# Fitting a minibinder to kelch-like protein 40

A tryptophan with a cluster of arginines for neighbours marks this site on kelch-like protein 40 from Corticium candelabrum, placing a broad aromatic surface beside concentrated positive charge. The site is built mostly from loops, and a helical minibinder of 65 residues was modelled against it. All the structures and binding outcomes described here were computed, and none was measured.

Target sequence, possibly one domain of the protein: MTVCHHGHRGMYRWPGYDSWYPCNRMGEIESRVVVGGGDGNLHVLTHEHDKWDKFVRKNGYIRNVVCHQGVCLVCVKDEDKDQLVIEQFYLNEDKKWRFVTVLPNELQLYDVSVALHDNSLYVVGGVTKSDEIVNTASVCDLHSGHWYKMDDMQTKRCFCSSVIINNTVFVGGGRSDGLYCSNIVECADVRDRKWRTIPSTTTYRSTLTSVSNRLVATGGRTRQIYPPSNIVELYDERSTKWLPLPLMTRKRWGHAAFSTQNGELITAGGFLGDYSIESLKCD

Starting binder: SRLLKELYELAREDNPIARFLLDFWRTAIKKDPEIYKAAQEFVDKGADPEVFEKIVELIEELAER

Structure prediction before any mutation:
Amino acid sequence: MTVCHHGHRGMYRWPGYDSWYPCNRMGEIESRVVVGGGDGNLHVLTHEHDKWDKFVRKNGYIRNVVCHQGVCLVCVKDEDKDQLVIEQFYLNEDKKWRFVTVLPNELQLYDVSVALHDNSLYVVGGVTKSDEIVNTASVCDLHSGHWYKMDDMQTKRCFCSSVIINNTVFVGGGRSDGLYCSNIVECADVRDRKWRTIPSTTTYRSTLTSVSNRLVATGGRTRQIYPPSNIVELYDERSTKWLPLPLMTRKRWGHAAFSTQNGELITAGGFLGDYSIESLKCD
Amino acid sequence: SRLLKELYELAREDNPIARFLLDFWRTAIKKDPEIYKAAQEFVDKGADPEVFEKIVELIEELAER
Repeated sequence: MTVCHHGHRGMYRWPGYDSWYPCNRMGEIESRVVVGGGDGNLHVLTHEHDKWDKFVRKNGYIRNVVCHQGVCLVCVKDEDKDQLVIEQFYLNEDKKWRFVTVLPNELQLYDVSVALHDNSLYVVGGVTKSDEIVNTASVCDLHSGHWYKMDDMQTKRCFCSSVIINNTVFVGGGRSDGLYCSNIVECADVRDRKWRTIPSTTTYRSTLTSVSNRLVATGGRTRQIYPPSNIVELYDERSTKWLPLPLMTRKRWGHAAFSTQNGELITAGGFLGDYSIESLKCD
Repeated sequence: SRLLKELYELAREDNPIARFLLDFWRTAIKKDPEIYKAAQEFVDKGADPEVFEKIVELIEELAER
């Protein structure tokens, strides 16, 4: 029997933002929400959920945050060198920033999606400086700092969502070529490197995450233009279907979604989500 | 189009409202003159929140038709 509990973590000003809704800059460490602030620093919501701890880093603009097993990686725009770099931060250890690698020229993109699992950082999709949406995918071995190309995805997409489950990279949502929002989900096993589709999500522009090693899609829009959705769906590989979970309290898209070690689904921000953070836990 | 290029420039500067507007380029902004004018006003007035609220209302009205 699965028991699901809704939690509301309140309304928060996002650190370092005047008016908005950062979706690619959030993660989770030990049930604490992490935000890459507009001030270039990492912010971690306190255990009491009433203020943010700030962790100062060097200059540079944070484009992405992804957290996995106690480490946070940030993709940073180094304004002086006009290049994207990866830095890492361990909250549970010495709380120091470490340079990892520079993104190669072909990955000097914006609105990429990043996914982190173990020692591998995946970068998928994005937009070139010439405003062309790409279908490229690459992986960095974080130990060596080396970058390797994967096969191109079947769909060009940017500002999309990606997650890794059992050596499979899942990519969904986002804006595709032609500037339509996508409900197409594709995946690749990192070992055979071939992209394939699974059934589409019910909504366009949903956010993917893993909850208890299972693929979950949250929010989005039920049609290309409107209305927004609070749907939550779980992908069942056995039936090859998306199965409904209890709804979110807020309708949102372009939001962040992640899970805690306790199997709690957290969704935060996005368009129409304001500063809200909510959770859903299924036992 | 010049407005589309301006929206991309704002998105490259991490403007979240420009990202929102790009999601509706094909389905709303390009096709509805009133929404197009409002999106241009948003760009011209430096991301004015009142103009953004107007755009959201217009998109909602379009979606209900």

In the starting model, the binder's Asp23 hydrogen-bonded to that tryptophan, Trp253, and formed salt bridges with the target's Arg175, Arg205 and Arg221. In each round, a script applied one or more mutations to the best design so far.

## Helix 1 and its neighbours

Round 1 changed the binder's Arg12 to Glu, Arg26 to Glu and Ile59 to Gly. Arg12 had formed a salt bridge with target Asp131, rested on target Tyr110 and made a backbone hydrogen bond with target Arg63. Arg26 had engaged the target's Gly178 and Tyr180, and Ile59 its Ile225.

Grafting these mutations onto the starting design greatly loosened its predicted grip, and they were dropped. The variant could not be placed reliably on the target. Repulsion between Glu12 and target Asp131 may have contributed, as may a flexible glycine in helix 4, but their effects could not be separated.

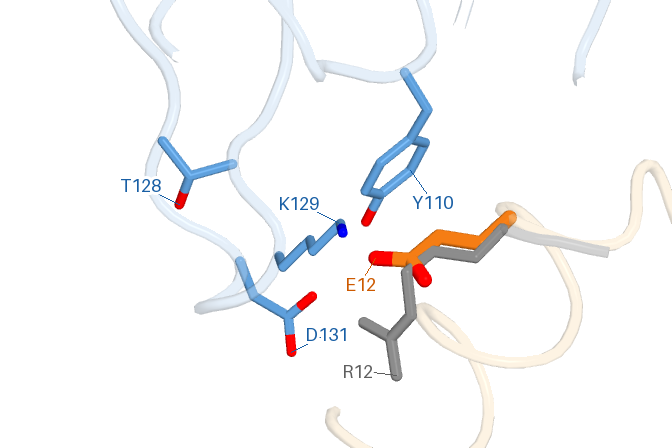
Arg12 to Glu, laid onto the earlier pose, with the old side chain in gray, the new one in orange and target Tyr110, Lys129 and Asp131 in blue. The close-ups each come from a single predicted structure, whose polar contacts are dashed; the text follows the consensus of the predictions, so the two can differ.

Round 2 changed the binder's Tyr8, which lay against target Asp131, to Trp. Compared with the starting design, the predicted outcome was a wash, and Tyr8 stayed. The larger ring kept that contact and also reached the target's Val127 and Leu179. Covering more surface here apparently added little.

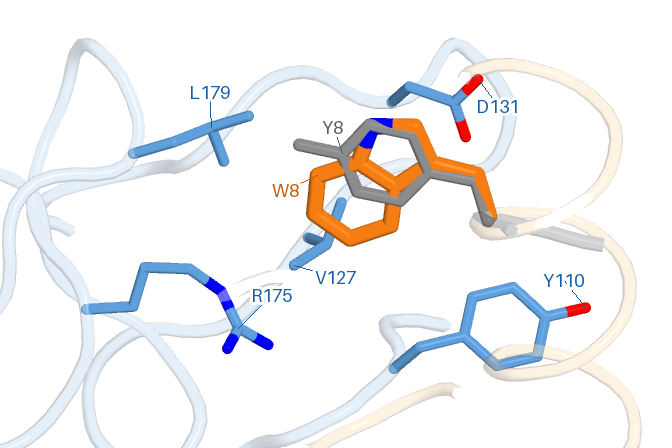
Tyr8 to Trp, with target Val127, Asp131 and Leu179.

Round 3 combined Ala11 to Glu, Glu13 to Asp and Leu22 to Val. The binder's Ala11 had grazed target Tyr110, Glu13 had no lasting partner, and Leu22 had leaned on target Arg175.

With these mutations, predicted affinity fell steeply, so none was kept. No dependable bound structure emerged. A glutamate at position 11 might have sat uncomfortably near target Asp111, and both aspartate and valine suit helices less well than the residues they replaced.

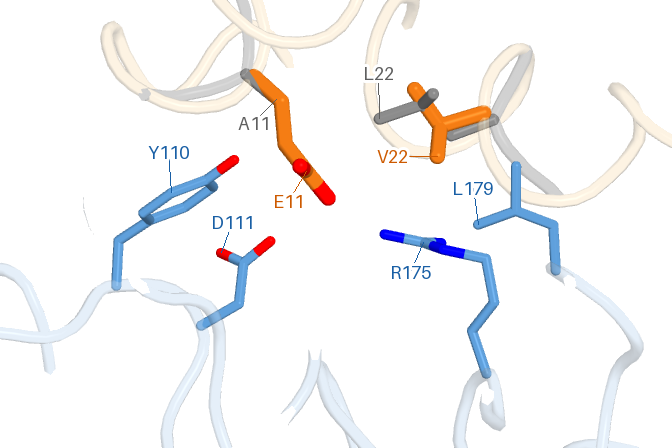
Ala11 to Glu and Leu22 to Val, overlaid on the earlier pose with target Tyr110, Asp111 and Arg175.

## Helix 2 and the flanking loops

Round 4 changed the binder's Phe24 to Asn. At the end of helix 2, its ring had pressed against the target's Arg221, Ile225 and Trp253.

When this mutation was introduced, predicted binding improved, and the variant became the best design so far. Asn24 hydrogen-bonded to target Arg221, while neighbouring Asp23 exchanged its salt bridge with that arginine for a backbone hydrogen bond. The binder's Arg19 and Thr27 gained contacts with target Phe271 and Gln224, respectively, and its Ala63 lost contact with target Tyr226. A small hydrogen-bond acceptor probably suited this arginine-rich spot better than a bulky ring did.

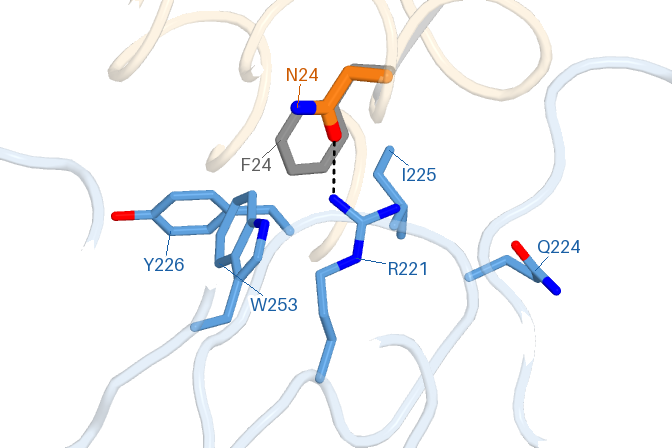
Phe24 to Asn, with target Arg221, Ile225 and Trp253.

Round 5 changed Tyr8 to Gln, Asp14 to Gly and Lys37 to Arg. In the updated binder, Tyr8 touched target Val127 and Asp131, while Asp14, in the loop before helix 2, formed a salt bridge with target Arg25. Lys37, in helix 3, had no regular contact.

These mutations made predicted binding much weaker and were discarded. Gln8 still met target Asp131, but Gly14 only brushed target Arg25 and Tyr61, and Arg37 found no partner. The binder's Arg19 also lost its packing against target Asp111, as did its Phe52 against target Leu272. The missing Asp14 salt bridge was a plausible cause, though it was not tested alone.

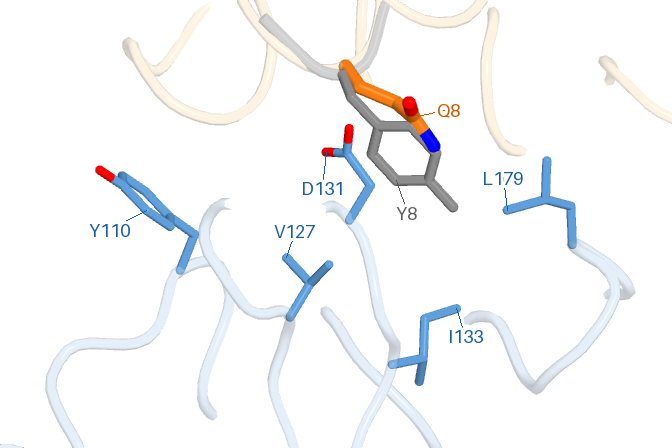
Tyr8 to Gln, with target Tyr110, Val127 and Asp131.

Round 6 combined Tyr8 to Gln with Arg19 to Gln and Arg26 to Ala. The binder's Tyr8 had rested on target Val127 and Asp131. Arg19 had formed a salt bridge with target Asp111, lain against target Phe159 and Phe271, and made a backbone hydrogen bond with target Arg175. Arg26 had bonded to the backbone of target Gly178 and touched target Tyr180.

After these mutations, predicted affinity was higher, and all three were carried forward with Asn24. Gln19 hydrogen-bonded to target Asp111 and Arg175, keeping the backbone bond and the Phe159 contact. Gln8 and Ala26 still met target Asp131 and Tyr180, respectively, and Asp14 settled against target Tyr61. A neutral amide can both donate and accept hydrogen bonds, which may have suited position 19 between opposite charges, but the gain belonged to the whole set.

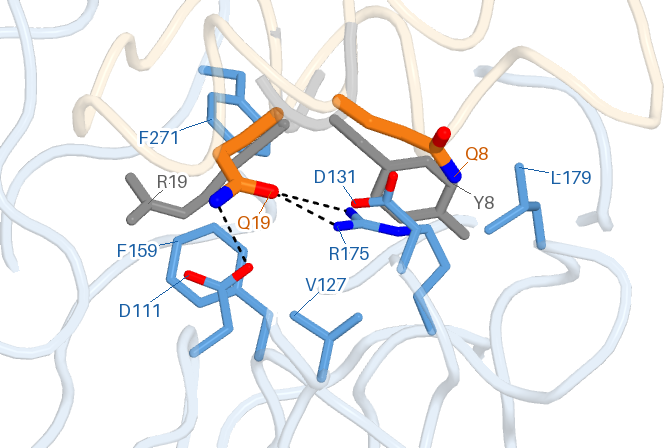
Arg19 to Gln and Tyr8 to Gln, with target Asp111, Asp131, Phe159 and Arg175.

Round 7 changed Ala11 to Ser, Pro16 to Gly and Ile17 to Glu. The binder's Ala11 now had no persistent contact, Pro16 skimmed the target's Ser19, Trp20 and Phe271, and Ile17 rested on that same tryptophan.

Grafting the trio onto the best design so far left its modelled grip about the same, and it was not adopted. Glu17 hydrogen-bonded to target Ser19, while Ser11 and Gly16 made only glancing contacts. The binder's Gln19 lost its hydrogen bonds to target Asp111 and Arg175. Either the new bond compensated, or those bonds mattered less than they appeared to.

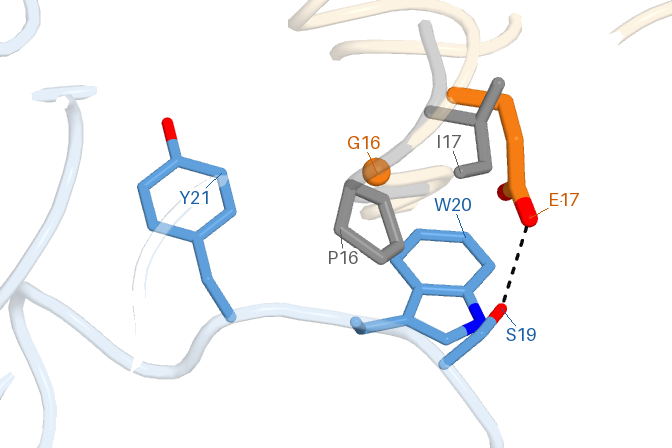
Pro16 to Gly and Ile17 to Glu, with target Ser19, Trp20 and Tyr21.

Round 8 brought together Asp14 to Gly, Ile17 to Glu and Ala38 to Val. The binder's Asp14 had paired with target Arg25 and hydrogen-bonded to target Tyr61. Ile17 had touched target Trp20, and Ala38 had no consistent partner.

Against the best design so far, the computed outcome was a large loss, and the set was rejected. Its placement was too uncertain to read contacts from. Since Glu17 had been tolerated in round 7, suspicion fell on Gly14, although Val38 could not be cleared.

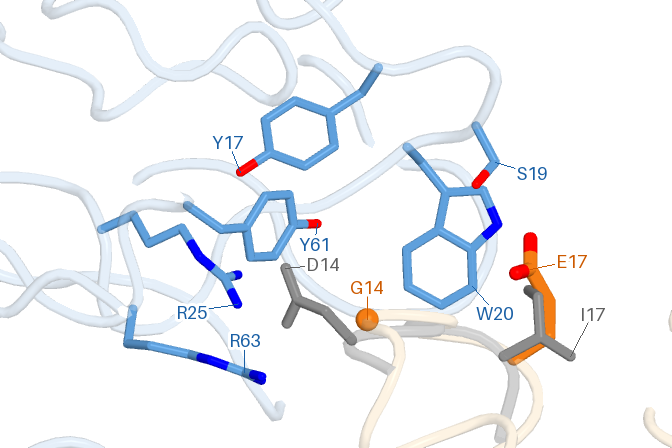
Asp14 to Gly and Ile17 to Glu, overlaid on the earlier pose with target Trp20, Arg25 and Tyr61.

Round 9 tested Pro16 to Gly alone, removing a binder ring that lightly touched target Ser19, Trp20 and Phe271. Predicted affinity held steady, and proline was retained. Gly16 grazed target Trp20, Tyr21 and Phe271, while Asp14 lost its packing against target Tyr61. The proline seemed to contribute little to the interface.

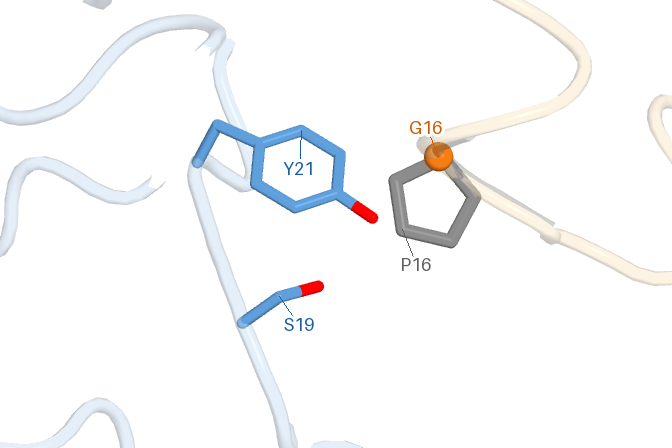
Pro16 to Gly, with target Ser19 and Tyr21.

## Along the faces of helices 1 and 2

Round 10 changed the binder's Leu22, which lay against target Arg175, to Met. When it was introduced, predicted binding was essentially unchanged, so leucine stayed.

Met22 kept the arginine contact and reached target Leu179. Elsewhere, the binder's Asp14 pressed against target Arg25 but also came near the like charge of target Asp111. Methionine, another greasy residue comfortable in helices, probably did much the same job as leucine.

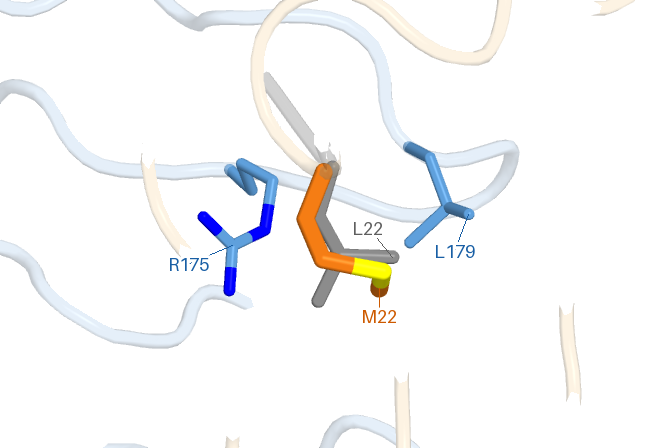
Leu22 to Met, with target Arg175 and Leu179.

Round 11 changed the binder's Glu9, a helix 1 residue without a lasting target contact, to Arg. The mutation made predicted binding no different and was not kept. Arg9 found no partner either, which likely explained why even a charge reversal was tolerated.

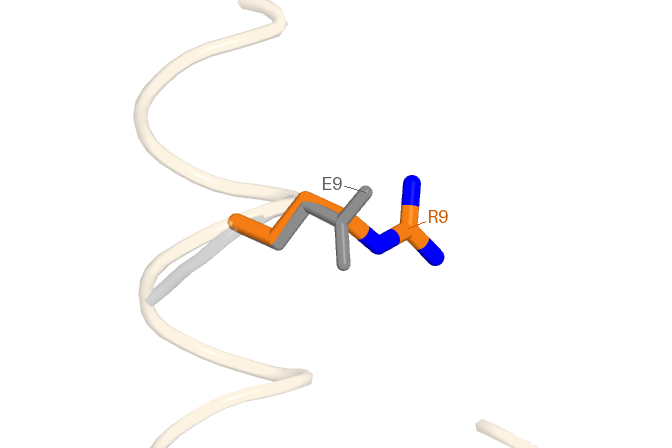
Glu9 to Arg, with no target residue near enough to be drawn.

Round 12 changed the binder's Phe20 to Trp. Its ring had nestled among the target's Tyr226, Trp253 and Phe271. After the mutation, computed affinity was about the same, and phenylalanine remained. The new ring held target Trp253 and Phe271 and traded Tyr226 for Leu272, while the binder's Pro16 gained contact with target Tyr21. Either aromatic side chain appeared able to fill this patch.

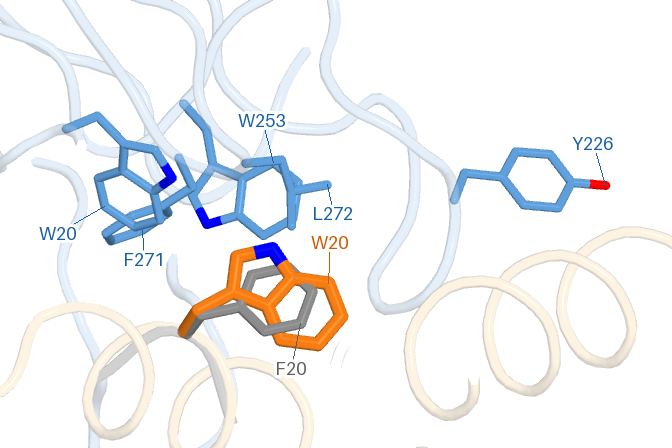
Binder Phe20 to Trp, with target Tyr226, Trp253, Phe271 and Leu272.

Round 13 combined Asp14 to Gly, Gln19 to Asn and Phe20 to Lys. The binder's Asp14 had held target Arg25 and Tyr61, Gln19 had linked target Asp111 and Arg175, and Phe20 had occupied the aromatic patch.

Grafting these onto the best design so far loosened its predicted grip severely, and they were dropped. The model offered no trustworthy binding position. Lysine may have been unwelcome among aromatic rings near arginines, and the lost aspartate or shorter amide could have added to the cost.

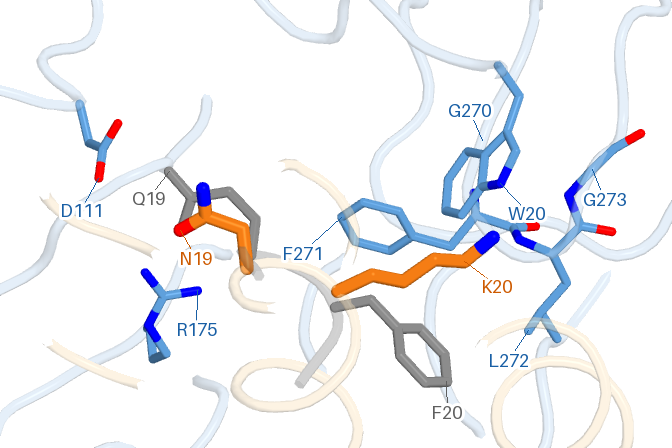
Gln19 to Asn and Phe20 to Lys, overlaid on the earlier pose with target Asp111, Arg175 and Phe271.

Round 14 joined Asp14 to Gly and Phe20 to Lys with Glu57 to Lys. The first two again replaced the binder's partners for target Arg25 and the aromatic patch, whereas Glu57, in helix 4, had no stable contact.

The predicted outcome was a heavy loss relative to the best design so far, which stood. Again, no reliable complex emerged. Gln19 was intact this time, suggesting that the two shared mutations could do the damage without Asn19, though Lys57 was not tested separately.

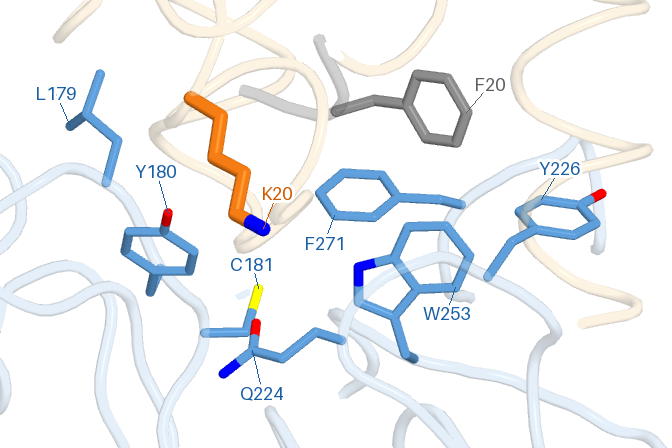
Phe20 to Lys, overlaid on the earlier pose with target Tyr226, Trp253 and Phe271.

## Around the target's Arg221 to Tyr226 loop

Round 15 changed the binder's Thr27 to Asp. From the loop after helix 2, the threonine had touched the target's Tyr180, Gln224 and Ile225.

Through this one mutation, predicted affinity fell sharply, and threonine was kept. The variant's contacts could not be assigned with confidence, but the loss could be traced to a single position. Aspartate lacks threonine's methyl group and carries a charge that is costly to remove from water, probably a poor match for these largely nonpolar neighbours.

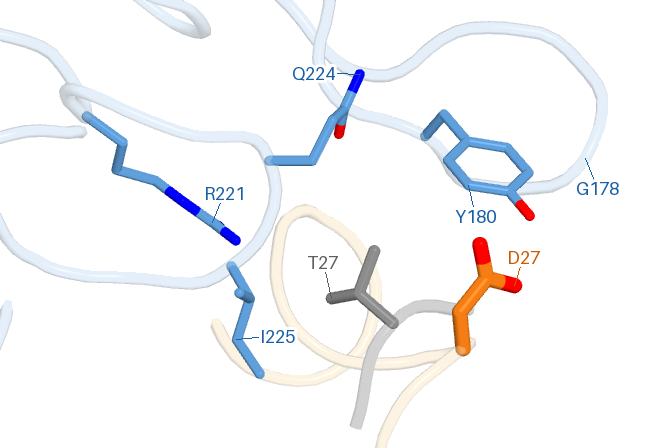
Thr27 to Asp, overlaid on the earlier pose with target Tyr180, Gln224 and Ile225.

Round 16 changed Leu22 to Ile, Phe52 to Leu and Glu60 to Asp. The binder's Leu22 had rested on target Arg175. In helix 4, Phe52 had met target Trp20, and Glu60 had hydrogen-bonded to target Tyr226.

When these were introduced, modelled binding was greatly weakened, and none was retained. With no convincing bound structure, the cause remained open. Each swap preserved chemical class but altered shape or reach, so the shorter Asp60, for example, may have fallen short of the tyrosine.

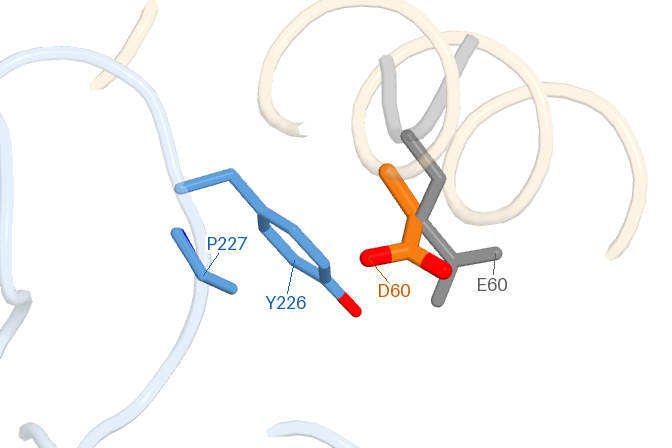
Glu60 to Asp, overlaid on the earlier pose with target Tyr226 and Pro227.

Round 17 changed Gln8 to Ala, Phe20 to Asn and Asn24 to Arg. The binder's Gln8 had touched target Asp131, Phe20 had filled the aromatic patch, and Asn24 had bonded to target Arg221.

Together they made predicted binding far weaker and were set aside. The binder's position could not be established. Losing the ring at position 20 and putting a positive charge beside target Arg221 were both plausible causes.

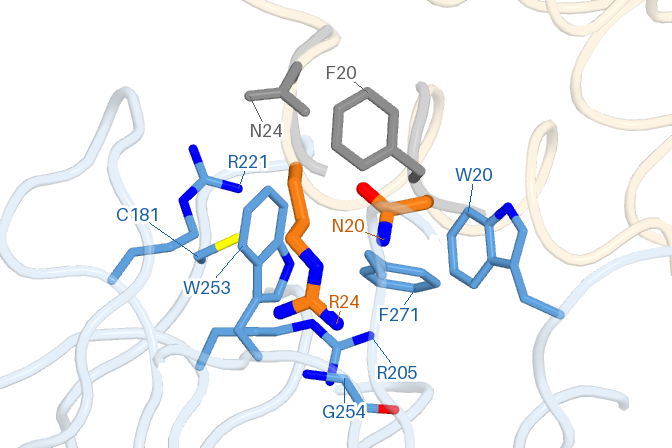
Asn24 to Arg and Phe20 to Asn, overlaid on the earlier pose with target Arg205, Arg221, Trp253 and Phe271.

## The whole interface

The best design overall came from round 6 and carried Tyr8 to Gln, Arg19 to Gln, Phe24 to Asn and Arg26 to Ala. It was predicted to bind far better than the starting design, with a confidently modelled interface.

Final binder: SRLLKELQELAREDNPIAQFLLDNWATAIKKDPEIYKAAQEFVDKGADPEVFEKIVELIEELAER

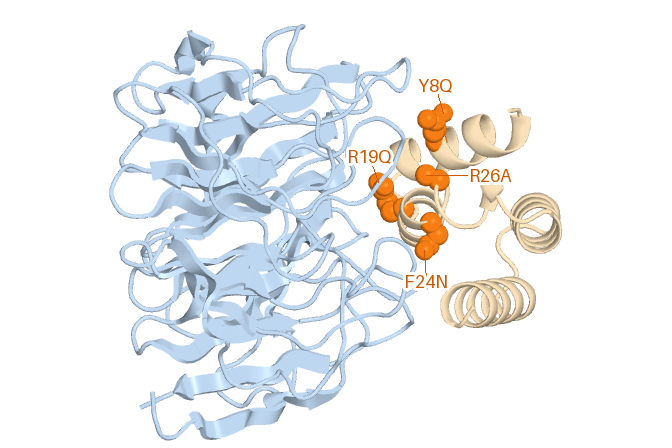
The final complex, with the target in pale blue, the binder in pale orange and the side chains that differ from the start as orange spheres.

The predictions favored a binder whose helix 2 combined aromatic packing with polar contacts. That meant Phe or Trp at position 20 against target Trp253 and Phe271, and Asn at 24 beside target Arg221, the only mutation that helped on its own. Leu or Met served at 22, while Gln at 8 and 19 and Ala at 26 were favored as a group. Asp23 remained paired with target Arg175, Arg205 and Trp253, although its importance was never tested.

Around that core, the predictions favored keeping the binder's Thr27 and, less certainly, Asp14 opposite target Arg25, Arg12 opposite target Asp131, and the helix 4 contacts with target Trp20, Ile225 and Tyr226. Binder positions 9 and 16 tolerated the changes tried. The clearest thing to avoid was Asp at 27, followed, on the evidence of combined mutations, by Gly at 14 and Lys or Asn in place of the ring at 20.